The target is tRNA-acetylating toxin 1 from Salmonella typhimurium.

Target sequence: MGRVTAPEPLSAFHQVAEFVSGEAVLDDWLKQKGLKNQALGAARTFVVCKKDTKQVAGFYSLATGSVNHTEATGNLRRNMPDPIPVIILARLAVDLSFHGKGLGADLLHDAVLRCYRVAENIGVRAIMVHALTEEAKNFYIHHGFKSSQTQQRTLFLRLPQ

Starting nanobody, numbered sequentially along the chain: DVQLVESGGGLVQPGGSLRLSCAASGFTFSDYGMGWFRQAPGKEREFIGSISSPGSIMFYAVSEKGRFTISRDNSKNTLYLQMNSLRPEDTAVYYCAALTQDDYTDAEYWGQGTLVTVSS

Backbone model:
């Protein structure tokens, strides 16, 4: 399982400079935009760090939004408003040094549980994610997400009512 | 020259509604995601929401949902923000932005802003 801290909100005390996930766009976002987006109210970013440090080993970001029925699977659309209110898993990445240890799945599980808690109090109906690569798409499908009818790398996971 | 021109701001009573418009020119509007931001006096700029280039995916700030609706009409090169149930804390300058292709919050072009005042 590797040695990481419990997920916590990103702060200025977290060390992000050496984070390398294998996807430069995700690395650059964490380093340049993560705190700025939290100040803007555009996203909430959660990190895990190498045990007993503030060096970020993995992160994910959540946003809120909506999606038209045309982007959704038939299963998701059933008995839903148009547009569908969603939580967007905007980003999920793991440092290369922690690949192959299940941390990505652990981060996804934490994100899903957090979304379940939000859904208890707010009328959101699904988690939406956009996979940057086919490998990422397969990861989300393995964890129960379903592909969009119109966008091959956009996926949804229905939240409990 | 790229221009984003907001309109529709003004004075409104608490509980009222306003519809802001942003007229775009000087670029291919339908290729860009678009966003609304605001800045209250003495505060940091904050994200309100953004909309994908075809208009099918909308992002909203985590702090408030359901009162604001973002939309666009690509045939008119216009972005809209419908604001309902307005409160005094919504008083701010509202900015239209054209977003980079890689980020729903990263603006490439900005408008000059329109003032919204919510007061008795």
């Amino acid at each position: 399982m590797g040695r990481v801290t419990a997920p916590e909100p990103l702060s200025a005390f977290h060390q992000v400079a050496e984070f390398v996930s294998g996807e430069a766009v995700l690395d650059d976002w964490l380093k340049q935009k993560g705190l700025k987006n939290q100040a803007l109210g555009a996203a909430r970013t959660f990190v895990v760090c190498k045990k007993d440090t503030k060096q970020v080993a993995g992160f994910y970001s959540l946003a809120t939004g909506s999606v038209n029925h045309t982007e959704a699977t038939g299963n998701l659309r059933r008995n839903m408003p148009d547009p569908i209110p969603v939580i967007i898993l905007a980003r999920l990445a793991v440092d290369l040094s922690f690949h192959g240890k299940g941390l990505g799945a652990d981060l996804l599980h934490d994100a899903v549980l957090r979304c379940y808690r939000v859904a208890e109090n707010i009328g959101v109906r699904a988690i939406m994610v956009h996979a940057l690569t086919e490998e990422a798409k397969n990861f989300y499908i393995h964890h129960g997400f379903k592909s969009s009818q119109t966008q091959q790398r956009t996926l949804f996971l229905r939240l409990p009512q | 020259d790229v221009q984003l021109v907001e309109s529709g701001g003004g004075l409104v009573q608490p509980g009222g509604s306003l519809r802001l418009s942003c007229a775009a020119s000087g670029f291919t509007f339908s290729d860009y995601g678009m966003g609304w931001f605001r800045q209250a006096p003495g505060k940091e700029r904050e994200f309100i929401g953004s909309i994908s280039s075809p208009g099918s995916i909308m992002f909203y700030a985590v702090s408030e949902k359901g009162r604001f609706t973002i939309s666009r009409d690509n045939s008119k090169n216009t972005l809209y923000l419908q604001m309902n149930s307005l409160r005094p804390e919504d008083t701010a300058v509202y900015y239209c932005a054209a977003l980079t292709q890689d980020d729903y919050t990263d603006a490439e072009y900005w408008g000059q802003g329109t003032l919204v005042t919510v007061s008795s």

Every structure here, and every gain, loss or tie, is computed rather than measured.

Q: Where does the binder mutation M58→Q stand relative to the starting design?

A: Ahead, in predicted binding. In CDR2, M58 pairs its backbone with target S66 and rests against S66 and P83. Glutamine keeps the pairing and trades the packing for hydrogen bonds to target S66 and N68, polar neighbours that plausibly suit an amide. This becomes the working design.

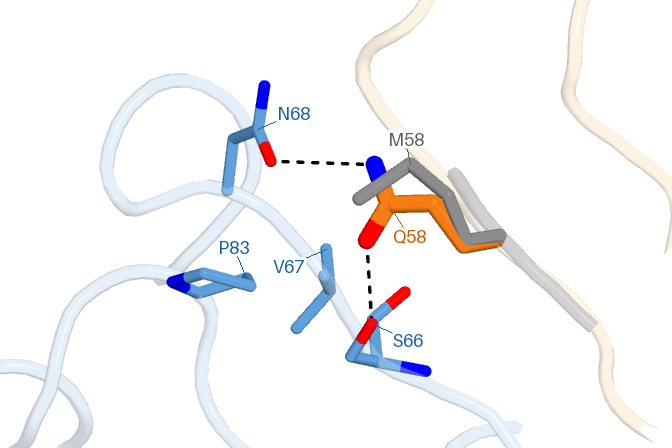
M58→Q beside target S66, N68 and P83, with the old side chain gray, the new one orange and target residues blue. These views use one predicted model apiece and draw its polar contacts as dashes; the text goes by what most predictions agree on, which may be fewer bonds.

Q: How do S56→T, Q58→M and Y104→H together affect recognition of the target?

A: Predicted recognition suffers badly. Glutamine's side-chain bonds go, although T56 in CDR2 and H104 in CDR3 keep their predecessors' hydrogen bonds. In the binder's framework, F47 lets go of target L40, and V62 of target R44. No single mutation can be blamed, and none is kept.

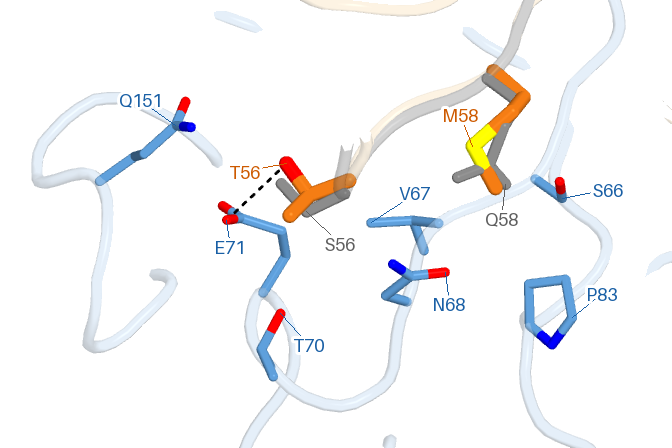
Q58→M and S56→T near target S66, N68, E71 and P83.

Q: Does Y104→H alone cost affinity?

A: No, predicted affinity is preserved. Like tyrosine, histidine can donate a hydrogen bond, and it keeps the one to the target's A42 backbone. It adds another to target N37, while binder D103 loses its salt bridge to target R91. These shifts may cancel, and the working design retains Y104.

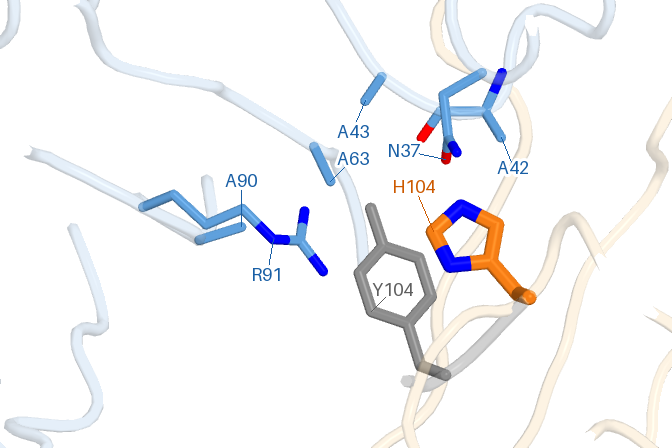
Y104→H among target N37, A42, A63 and R91.

Q: With I57→V, Q58→M and T105→A, is the binder stronger or weaker?

A: Stronger, by prediction. V57 still touches target M128, and M58 returns to target P83. In CDR3, the small A105 gives up a hydrogen bond to target N37, but binder D103 picks one up there and Y104 settles against target A42. Trimming position 105 may let the loop sit closer, though this round cannot divide the credit. All three mutations enter the working design.

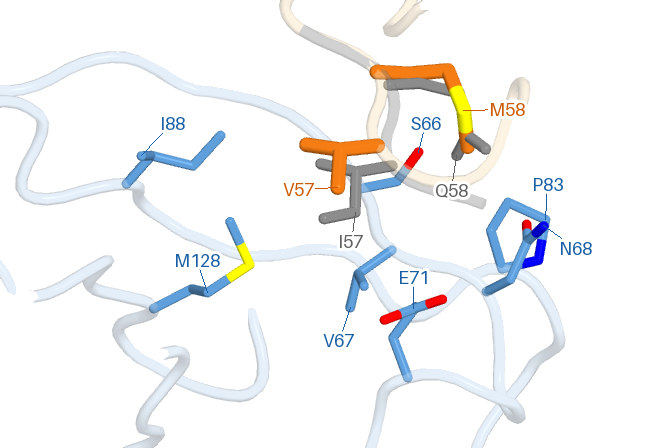
Q58→M and I57→V with target S66, P83, I88 and M128.

Q: Is S56→T an upgrade or a downgrade?

A: Neither; it is a sideways move in modelled binding. Threonine preserves the backbone pairing with target N68, leans on that residue and adds a hydrogen bond to target E71. The extra contacts bring no clear benefit, so S56 stays.

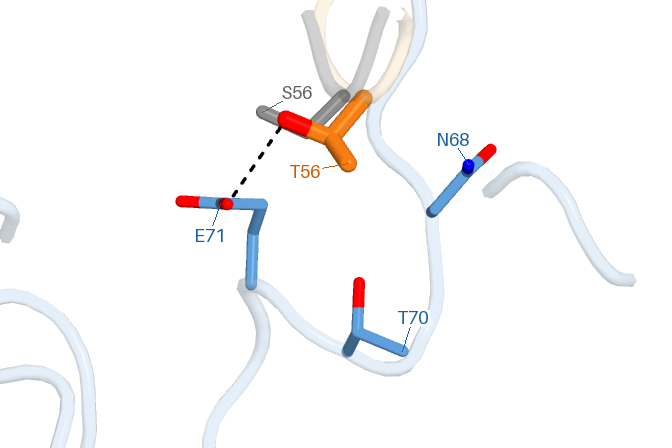
S56→T beside target N68, T70 and E71.

Q: Do M58→Q, D102→E and Y104→L improve on the working design?

A: No, predicted binding declines. Q58 again bonds to target S66 and N68, and E102 in CDR3 makes a backbone hydrogen bond to target R91. Leucine, however, has no side-chain donor for target A42 and only grazes A42 and A63. That loss may outweigh the gains, and the set is dropped.

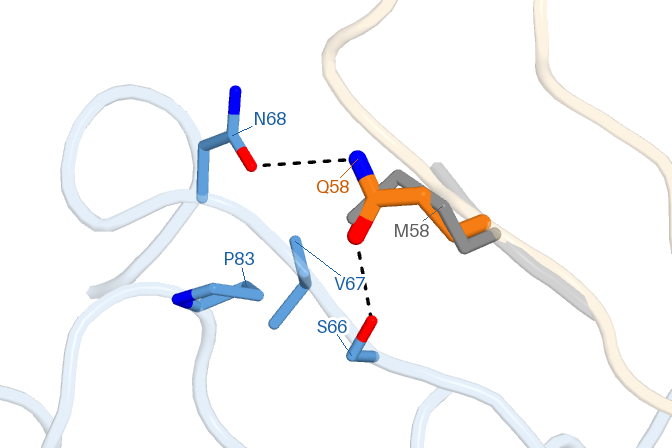
M58→Q with target S66, V67, N68 and P83.

Q: Where does Y104→M stand against the working design?

A: Far behind in computed binding. Methionine lies against target A42, A43 and A63, but the hydrogen bond to the A42 backbone disappears. Binder D103 also switches its salt bridge from target R91 to K33. Nonpolar contact seems a poor substitute for a ring that can satisfy a backbone carbonyl, and Y104 remains.

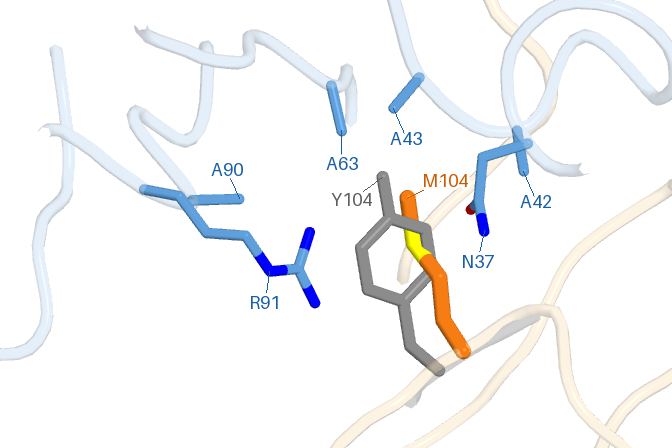
Y104→M among target A42, A43, A63 and R91.

Q: What do V57→I and M58→V do to recognition?

A: It is predicted to suffer greatly, and both are discarded. The old residues touch target M128, S66 and P83, but the variant cannot be placed reliably, so its contacts offer no explanation. Since earlier working designs accommodate I57, suspicion falls on the short, branched V58.

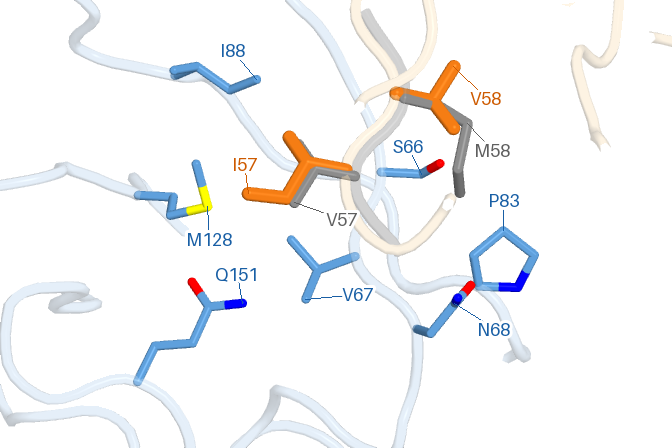
M58→V and V57→I with target S66, P83 and M128.

Q: Does a variant carrying M58→I, Y104→F and D106→S lose affinity?

A: Yes, predicted affinity falls steeply, and the working design stands. Phenylalanine lacks the hydroxyl that tyrosine offers target A42, serine lacks the charge that pairs D106 with target K33 and K36, and isoleucine has less reach than methionine. Any of these could matter, but the modelled complex is too uncertain to tell.

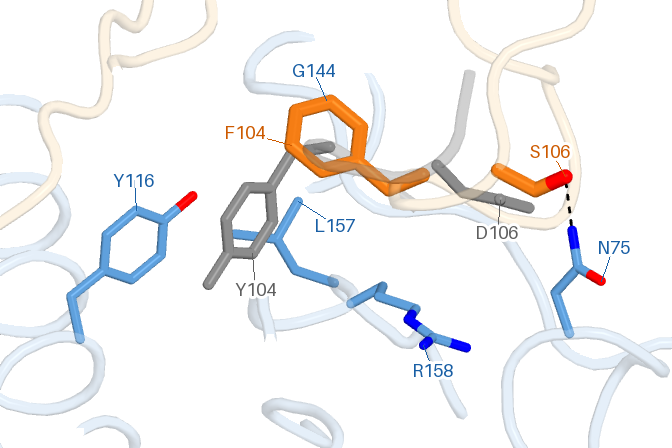
Y104→F and D106→S, with the old binder laid onto the new pose, near target N75, Y116, L157 and R158.

Q: Do S56→T, M58→I and Y104→H make a stronger binder or a weaker one?

A: A weaker one, as modelled. The hydrogen bonds to target N68, S66 and A42 survive. However, I58 loses the packing against target S66 and P83, H104 loses that against A42 and A63, and binder V57 leaves target M128. A looser fit may be the cause. Nothing is carried forward.

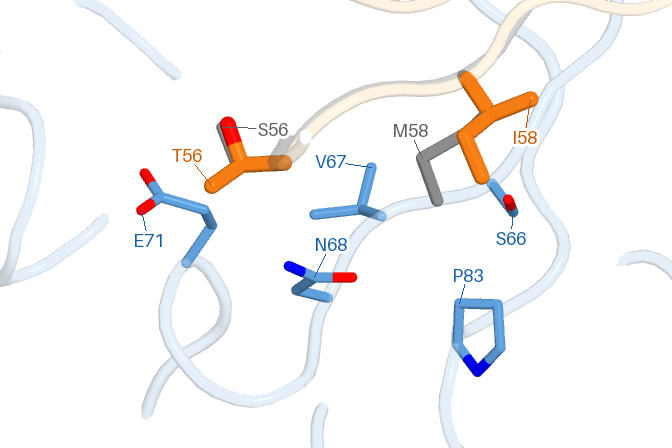
M58→I and S56→T beside target S66, N68, E71 and P83.

Q: Is S56→K an upgrade or a downgrade?

A: A large predicted downgrade, so serine stays. S56 sits against target E71, where a positive charge might seem welcome. Yet the lysine variant has no dependable placement on the target, and contacts cannot explain the drop. A nearby opposite charge does not guarantee a gain.

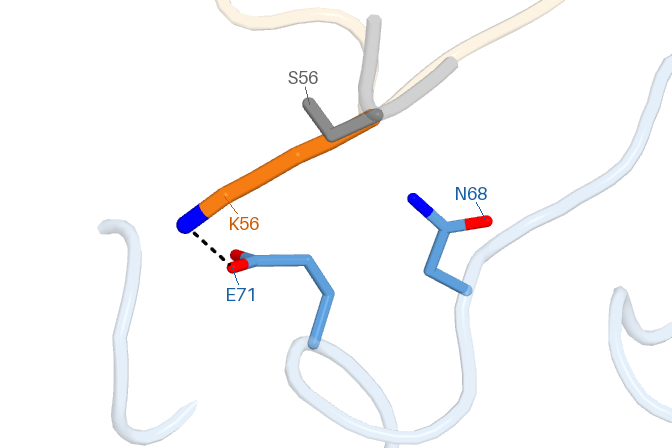
S56→K with target N68 and E71.

Q: Does S56→H improve binding?

A: No, predicted binding is on a par. Histidine keeps the backbone pairing and the contact with target E71, and adds a hydrogen bond to target N68, while a few contacts slip elsewhere. Size alone therefore seems not to explain lysine's result. The working design is unchanged.

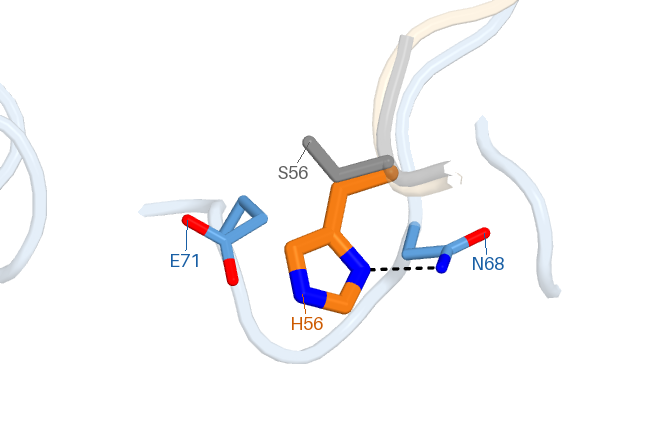
S56→H beside target N68 and E71.

Q: Where do S56→Y, D103→S and Y104→I leave the binder?

A: Far behind the working design in predicted binding, so none is adopted. Beforehand, D103 bonds to target W29, N37 and R91, and Y104 to target A42. The mutations remove a charge and a donor from CDR3 and add bulk to CDR2. With no trustworthy structure, the cause stays open.

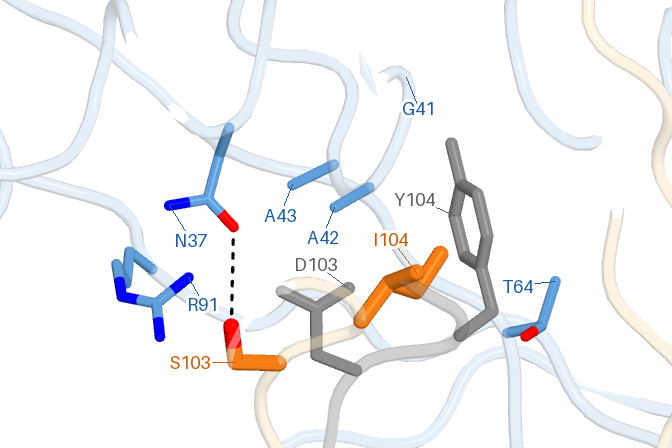
Y104→I and D103→S, with the old binder laid onto the new pose, near target N37, A42 and R91.

Q: How does pairing S56→T with Y104→H affect recognition?

A: Predicted recognition improves slightly, and both are kept. T56 holds serine's contacts with target N68 and E71, while H104 retains the bond to target A42 but sheds tyrosine's packing. Binder F59 now reaches target A63, and the D102 backbone bonds to target R91, which may account for the small edge.

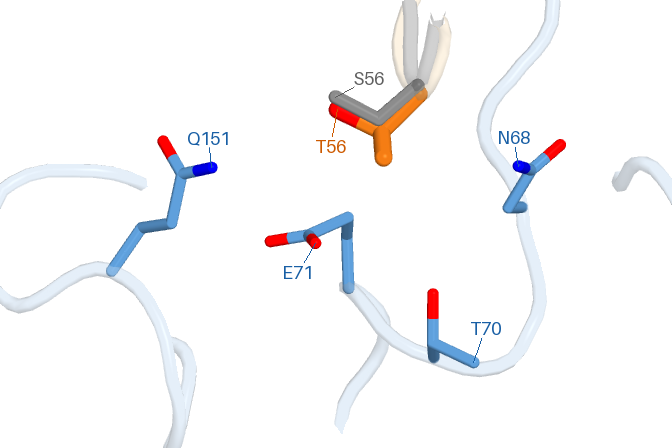
S56→T near target N68, T70 and E71.

The best design overall carries S56→T, I57→V, Y104→H and T105→A, and is predicted to bind far better than the start: DVQLVESGGGLVQPGGSLRLSCAASGFTFSDYGMGWFRQAPGKEREFIGSISSPGTVMFYAVSEKGRFTISRDNSKNTLYLQMNSLRPEDTAVYYCAALTQDDHADAEYWGQGTLVTVSS

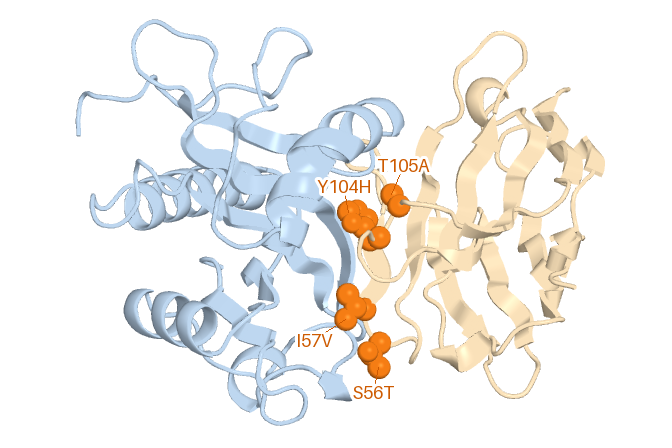
The whole final complex, with the target pale blue, the binder pale orange and side chains that differ from the start as orange spheres.

What, then, does this target want? The predictions favor a binder whose backbone at 56, 58 and 60 pairs with target N68, S66 and T64. Nonpolar side chains support that pairing: V57 on target M128, M58 on P83, and F59 on A63 and I88. Framework F37 and F47 cover target L40. In CDR3, they favor a ring with a hydrogen-bond donor at 104, tyrosine or histidine, facing the target's A42 backbone. The best design also keeps D103 by target W29 and N37, and D106 by target K33 and K36, though neither is tested alone.

Position 56 accepts serine, threonine or histidine, and 58 appears to prefer the longer methionine or glutamine. The predictions argue against lysine at 56, purely nonpolar side chains at 104 and, less certainly, valine or isoleucine at 58. They also favor judging mutations in context: T56, M58 and H104 fare very poorly alongside I57 and T105, yet lead the series alongside the smaller V57 and A105.